Target, a DNA-binding MarR family transcriptional regulator from Microbacterium: MISTPPTAILDQVLALVTLFSSDMERSDRELGLSPSRTHLLWLLQLNGPQTQRQLAESMTVSPRNITGLVDALVETGFVTREPHPDDRRAVLVTLTTHGHDTMTRMQADHEQLADDLLRDLSPDRRERFSADVATVTATLAQLIAQHEASQ

Starting binder, a nanobody (VHH): DVQLVESGGGLVQPGGSLRLSCAASGFTILAYTMGWFRQAPGKEREFIGAIIGGFGMLSYAVSEKGRFTISRDNSKNTLYLQMNSLRPEDTAVYYCAALSKREKVSRPENYDYWGQGTLVTVSS

Co-folded model of the target and the binder:
Amino acid sequence: MISTPPTAILDQVLALVTLFSSDMERSDRELGLSPSRTHLLWLLQLNGPQTQRQLAESMTVSPRNITGLVDALVETGFVTREPHPDDRRAVLVTLTTHGHDTMTRMQADHEQLADDLLRDLSPDRRERFSADVATVTATLAQLIAQHEASQ
Amino acid sequence: DVQLVESGGGLVQPGGSLRLSCAASGFTILAYTMGWFRQAPGKEREFIGAIIGGFGMLSYAVSEKGRFTISRDNSKNTLYLQMNSLRPEDTAVYYCAALSKREKVSRPENYDYWGQGTLVTVSS
């Protein structure tokens, strides 16, 4: 049996990344979303209502940038700005019914995709795959950190 | 066996800094949401923040004021909490925890695994 060269393995990983990126872009376009808008909606799904300051901090973006994202999401019906219960001058960004339903469907689709992607792997193979992905990911993170330290 | 072990706690002067570590074994932290909580004497467990899933999205408690930073080192399977500008009010037992599902990260009842805690005392 011929062993796979390291460069071929890397190319397989890059193809996987490309497929995921393309599918996420297609899904975002069909829903009227973008990667940043989808990220914001996930934060609301996972954390509940938040102020724009909190969202900007979590997403590491400027106050101007977060205002634009929230405005777009209000305009397209995914979120609303509601009065903060403890401070009338503060507002909470909150999922609408449409926003909640969209994120619930996305979560279900994510779970289904994970099941479909892994269905041909036995439980033992899934654990080995997870460990190998973690090893490669950790090595890449280390190499990136080393490069950044040398800048 | 799944285990989370916190370390790095101790006595520190007000205004000081500490870095807490949470070493994980029996699972890969990259695959989980990893959270930090604390419990001051006589109080309920309080959410500090979490690093969510493989993408590493950061979420901090609504009350967090930027003194604490969460990070992880996947090569050491270790979660960190950097605490700066410590105050006596930060005195508590600090816990790390792991959550395997996409659920609300601020709710302690959603977390599957917990460490035994490390005591941080801030006192002059």
């Amino acid at each position: 049996m011929i062993s796979t060269p390291p460069t071929a393995i890397l190319d397989q990983v890059l193809a996987l990344v490309t497929l995921f990126s393309s599918d996420m872009e297609r899904s975002d376009r069909e829903l009227g979303l973008s990667p940043s808008r989808t990220h914001l909606l996930w934060l609301l799904q996972l954390n509940g209502p938040q102020t724009q300051r909190q969202l900007a901090e979590s997403m590491t973006v400027s106050p101007r940038n977060i205002t634009g994202l929230v405005d777009a999401l209000v305009e397209t019906g995914f979120v609303t700005r509601e009065p903060h219960p403890d401070d009338r001058r503060a507002v909470l960004v909150t999922l609408t019914t449409h926003g909640h339903d969209t994120m619930t469907r996305m979560q279900a689709d994510h779970e289904q995709l994970a099941d479909d992607l892994l269905r041909d792997l036995s439980p033992d193979r899934r654990e080995r795959f997870s460990a190998d992905v973690a090893t490669v990911t950790a090595t890449l993170a280390q190499l990136i950190a080393q490069h950044e330290a040398s800048q | 066996d799944v285990q989370l072990v916190e370390s790095g706690g101790g006595l520190v002067q007000p205004g000081g800094s500490l870095r807490l570590s949470c070493a994980a074994s029996g699972f890969t932290i990259l695959a989980y949401t990893m959270g930090w909580f604390r419990q001051a004497p006589g109080k309920e467990r309080e959410f500090i923040g979490a690093i969510i899933g493989g993408f590493g999205m950061l979420s901090y408690a609504v009350s967090e004021k930027g003194r604490f930073t969460i990070s992880r080192d996947n090569s050491k399977n270790t979660l960190y909490l950097q605490m700066n500008s410590l105050r006596p009010e930060d005195t508590a037992v600090y816990y790390c925890a792991a959550l395997s599902k996409r659920e609300k990260v601020s709710r302690p009842e959603n977390y599957d695994y917990w460490g035994q805690g490390t005591l941080v005392t801030v006192s002059s």

The site centred on a target helix bearing His39, Trp42, Leu46 and Asn47, which offered aromatic and aliphatic surface beside hydrogen-bonding groups. Around it lay a loop containing Gln50 and helical stretches carrying Gln54 and Ser58, Gln107 and His110, and Ala134 and Thr137. Residues are numbered sequentially along each chain, without an antibody numbering scheme. All structures and binding outcomes here were predicted by computation, and none came from an assay.

Each mutant was made from, and compared with, the best design up to that point, called the working design. Initially this was the starting nanobody, which could not be placed on the target with confidence.

For binding to the target, E103G was predicted to be detrimental. The mutation removed a carboxylate from CDR3 and allowed its backbone more freedom. A looser loop may have been costly, but neither design had a reliable bound structure to support that inference. Glu103 was retained.

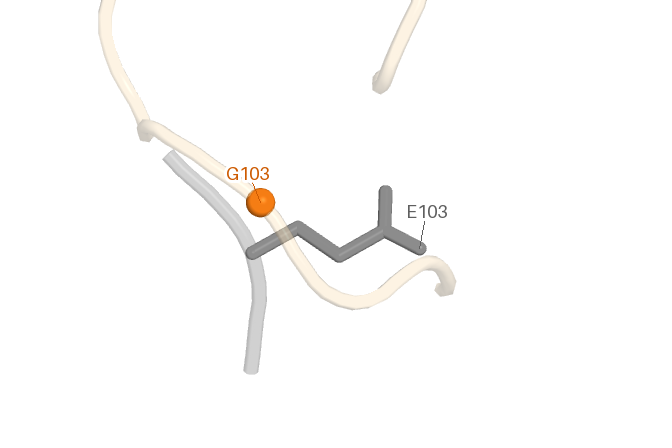
E103G, with the old binder laid onto the new pose and no target residue near enough to draw; close-ups show old side chains in gray, new ones in orange and target residues in blue. Here and below, any dashes link polar atoms that lie close in one sampled model; the description keeps to bonds found in a majority of the models.

It seemed that I52V left the computed affinity lower. Valine kept the branched, nonpolar character of this CDR2 position with one carbon fewer. The extra reach of isoleucine may have mattered, although both complexes were too uncertain to assign contacts. Ile52 stayed.

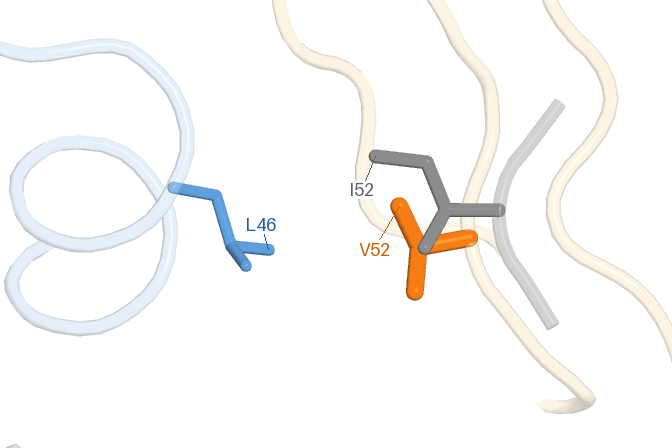
I52V, shown with target Leu46.

When S59D was made in CDR2, predicted binding went down. A small, neutral hydroxyl gave way to a charged group that is harder to strip of water. With no dependable model of either complex, the cause remained open, and the starting sequence was kept.

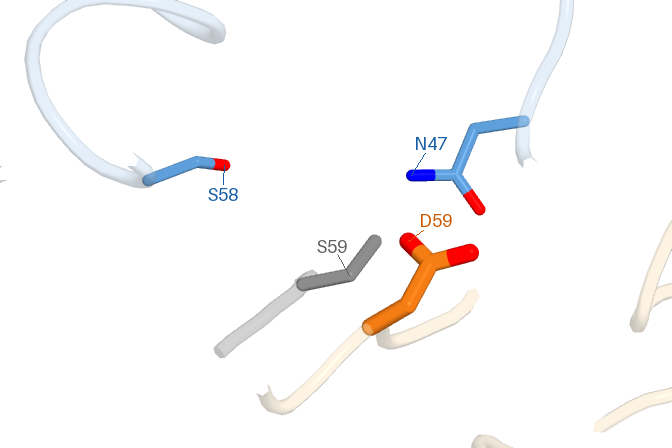
S59D, shown with target Asn47 and Ser58.

The verdict on R102W was greatly improved binding in the prediction, and the nanobody now took up a credible position on the target. In CDR3, Trp102 lay against target Trp42, Leu46 and His110, while its backbone formed a hydrogen bond to target Gln107. A broad, rigid indole probably suited this aromatic and aliphatic patch better than a flexible, charged arginine. This mutant became the working design.

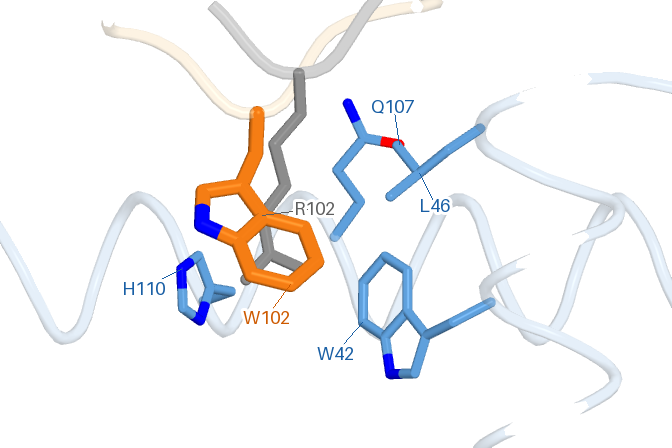
R102W, shown with target Trp42, Leu46, Gln107 and His110.

Next to the working design, the V105L mutant was predicted to bind about equally well. Val105 in CDR3 had shared a main-chain hydrogen bond with target Leu46 and rested against target Asn47. Leucine preserved both interactions and also packed against Leu46, but the added contact brought no clear benefit, and it was not adopted.

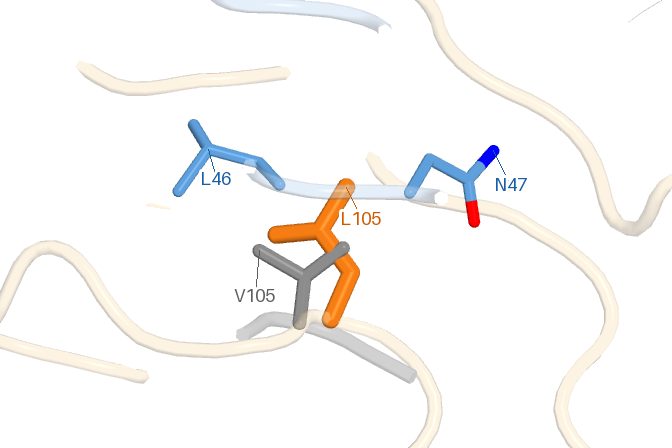
V105L, shown with target Leu46 and Asn47.

For modelled binding, S59Y+E103G was severely detrimental. Binder Ser59 had nestled against target Asn47 and hydrogen-bonded to it, whereas binder Glu103 only grazed target Leu46. The mutant could no longer be placed reliably and was dropped. Tyrosine may have been too large for the space around serine, but E103G had been unfavorable on its own, so the loss could not be assigned to either.

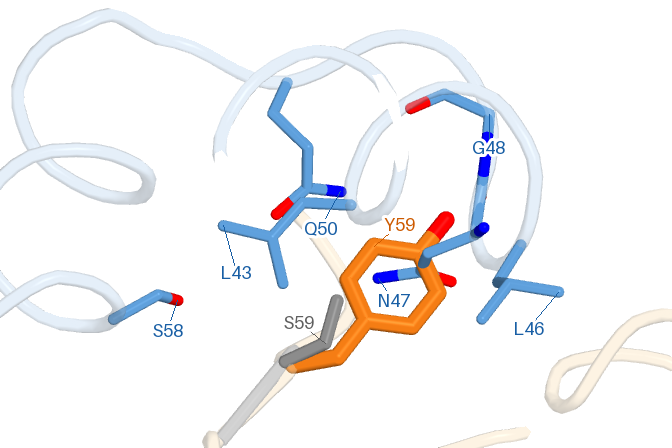
S59Y, with the mutant laid onto the earlier design's pose, shown with target Leu43, Leu46, Asn47, Gly48, Gln50 and Ser58.

It appeared that S59T+S106R left the predicted affinity lower. Thr59 kept the hydrogen bond to target Asn47, moved its packing to target Leu46 and bonded to that residue's backbone. In CDR3, Ser106 had only brushed Asn47, and arginine made similarly faint contact with Leu46 and Asn47.

The whole binder also shifted. Its Leu58 backbone exchanged a hydrogen bond to target Ser58 for one to Asn47, its Ala61 and Val62 lost their backbone bonds to target Gln54, and its Glu103 approached the like-charged target Glu111. These changes plausibly outweighed the local gains. Neither mutation was kept.

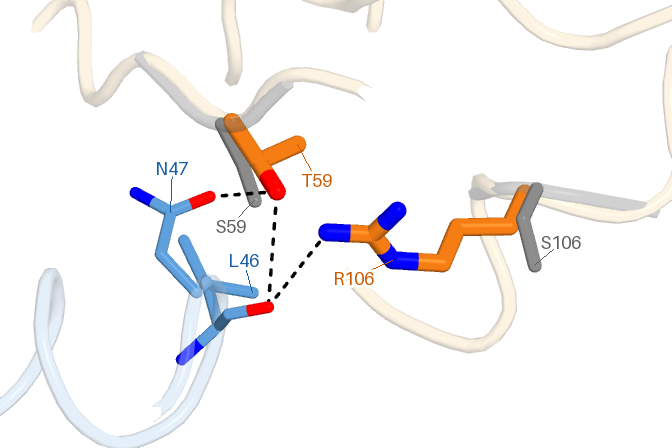
S59T+S106R, with the old binder laid onto the new pose, shown with target Leu46 and Asn47.

When I52M+W102F was introduced, computed binding fell sharply. Binder Ile52 had leaned on target Leu46, which Trp102 also covered along with target Trp42 and His110. With a more flexible chain at one position and a smaller ring at the other, no trustworthy arrangement remained. The pair probably disturbed a shared nonpolar cluster, though their separate effects were unknown, and both were discarded.

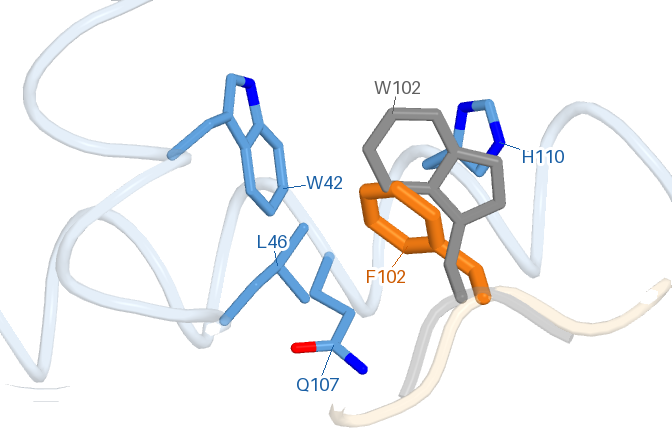
W102F, shown with target Trp42, Leu46, Gln107 and His110.

The computed verdict on V105I was improved binding. Isoleucine retained valine's main-chain hydrogen bond with target Leu46 and its contact with Asn47, and added packing against Leu46. Leucine had made the same contacts without benefit, so contacts alone did not explain the gain. Isoleucine may have combined the extra carbon with valine's beta branching, which restrains the backbone. V105I joined R102W in the working design.

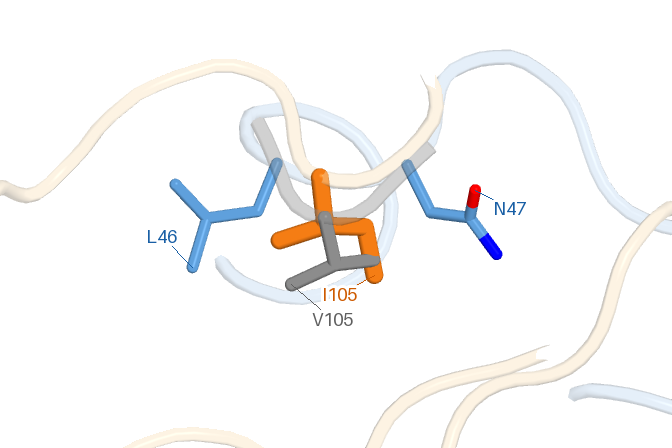
V105I, shown with target Leu46 and Asn47.

Beside this working design, the W102Q mutant was predicted to bind far worse. The tryptophan had spread across target Trp42, Leu46, Gln107 and His110, and without it the binder's placement became uncertain. Glutamine could in principle have made the same backbone hydrogen bond to Gln107, which suggested that the indole surface was what mattered. Trp102 was retained.

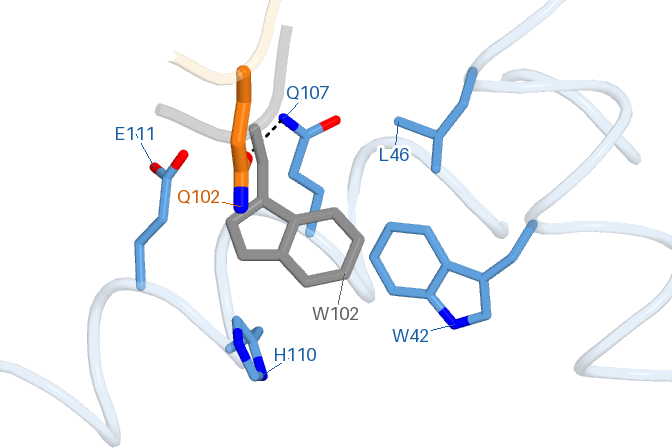
W102Q, shown with target Trp42, Leu46, Gln107, His110 and Glu111.

For binding to the target, W102P+I105L was modelled as strongly detrimental. Pro102 reached only target Leu46, giving up Trp42, His110 and Gln107, including the backbone hydrogen bond. Leu105 still touched Leu46 but lost the main-chain bond to it and the contact with target Asn47. Elsewhere, binder Tyr60 lost its backbone bond to target Gln50, and binder Ser75 met target Gln142.

Proline, which lacks both an aromatic face and a backbone NH, was a plausible source of the disruption, since Leu105 had earlier kept its main-chain bond. This mutant did not separate the two mutations, however, and neither was carried forward.

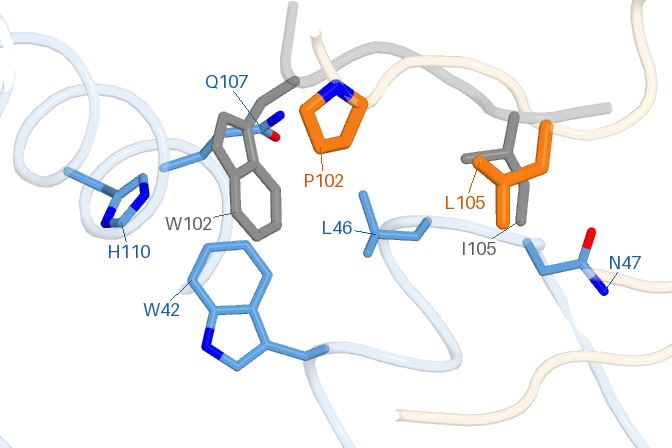
W102P+I105L, shown with target Trp42, Leu46, Asn47, Gln107 and His110.

It seemed that S59L+E103F left the expected affinity much lower. Leucine removed the hydroxyl with which binder Ser59 had bonded to target Asn47, while phenylalanine put a large nonpolar ring where binder Glu103 had scarcely reached target Leu46. No convincing complex emerged. The result was consistent with a preference for a small polar residue at position 59, though either mutation could have contributed. The working design stood.

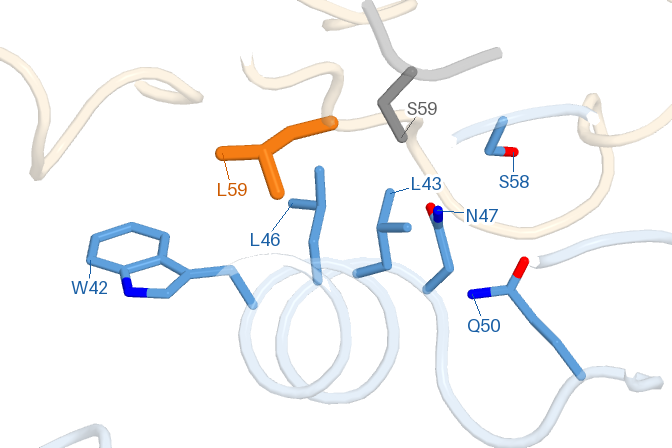
S59L, shown with target Trp42, Leu43, Leu46, Asn47, Gln50 and Ser58.

When T28W+M57W was made, predicted binding went up. In CDR1, Trp28 rested on target Ala134, as threonine had. In CDR2, Met57 had made no consistent contact, whereas Trp57 packed against target His39 and Trp42 and hydrogen-bonded to His39. An indole, with its flat face and NH donor, can serve both purposes. Both mutations entered the working design.

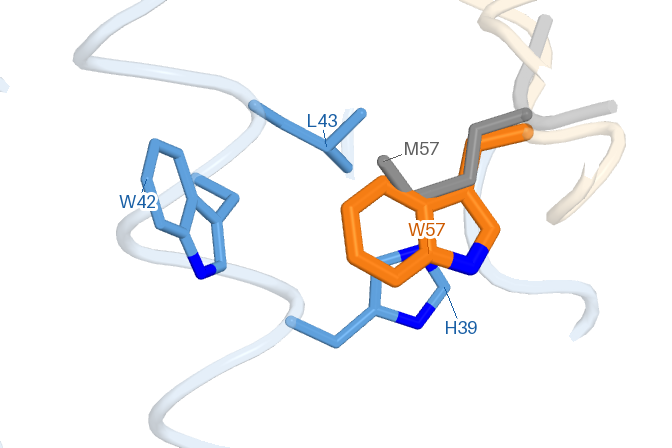
M57W, shown with target His39, Trp42 and Leu43.

The verdict on the reversion W28T was essentially unchanged binding in the model. Either residue touched target Ala134, and with threonine restored, binder Leu30 did so too. Because this mutant retained Trp57, it pointed to M57W as the main source of the preceding gain. The working design kept Trp28.

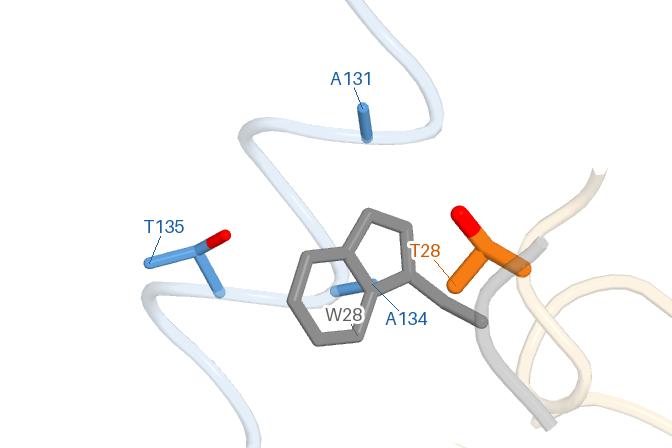
W28T, shown with target Ala131, Ala134 and Thr135.

Compared with the working design, the W57L mutant was predicted to bind worse. Leu57 lay against target His39 and Leu43 but lost the hydrogen bond to His39 and the contact with target Trp42. Binder Trp102 also ceased to pack against target Leu46. Nonpolar bulk alone apparently could not replace an aromatic ring able to hydrogen-bond, and Trp57 stayed.

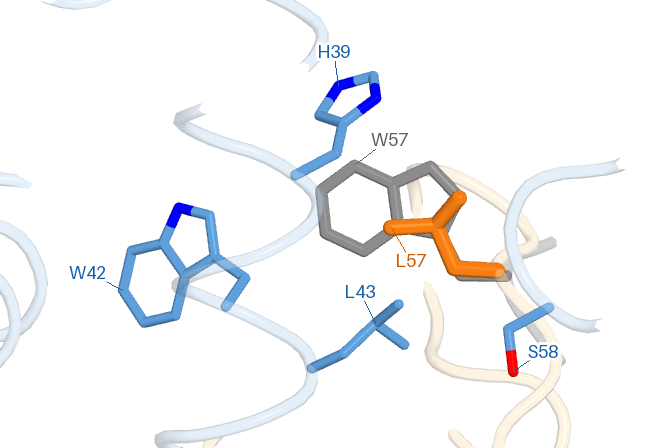
W57L, shown with target His39, Trp42, Leu43 and Ser58.

The best design overall carried T28W+M57W+R102W+V105I. It was predicted to bind far better than the starting nanobody, through an interface modelled with moderate confidence.

Final binder: DVQLVESGGGLVQPGGSLRLSCAASGFWILAYTMGWFRQAPGKEREFIGAIIGGFGWLSYAVSEKGRFTISRDNSKNTLYLQMNSLRPEDTAVYYCAALSKWEKISRPENYDYWGQGTLVTVSS

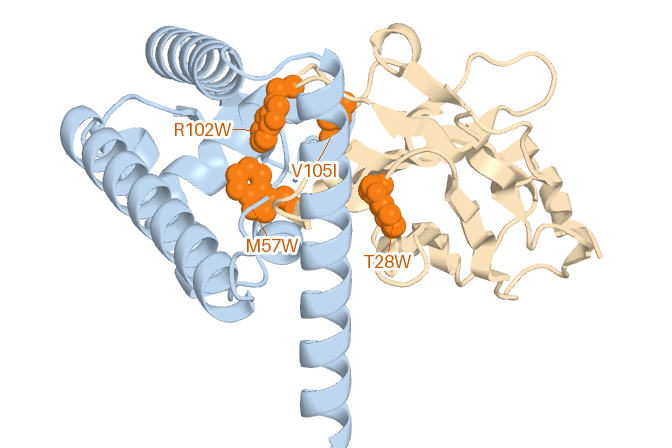
The whole final complex, with the target in pale blue, the binder in pale orange and the side chains that differ from the start as orange spheres.

Taken together, the predictions favored a binder that gathered CDR2 and CDR3 around the target helix from His39 to Asn47. They preferred tryptophan most strongly at binder position 102, against target Trp42, Leu46 and His110, and also at position 57, against target His39 and Trp42. Isoleucine suited positions 52 and 105 beside target Leu46, and serine suited position 59 beside target Asn47. Backbone hydrogen bonds from binder Leu58 and framework residues Tyr60 to Val62 supported this core, as did bonds from binder Lys104 and Ile105 to the target main chain. Position 28 accepted threonine or tryptophan.

The predictions disfavored smaller or nonaromatic replacements for Trp57 and Trp102, valine at 52, aspartate at 59 and glycine at 103. Bulky residues at 59 also appeared best avoided, although they were tried only alongside other mutations.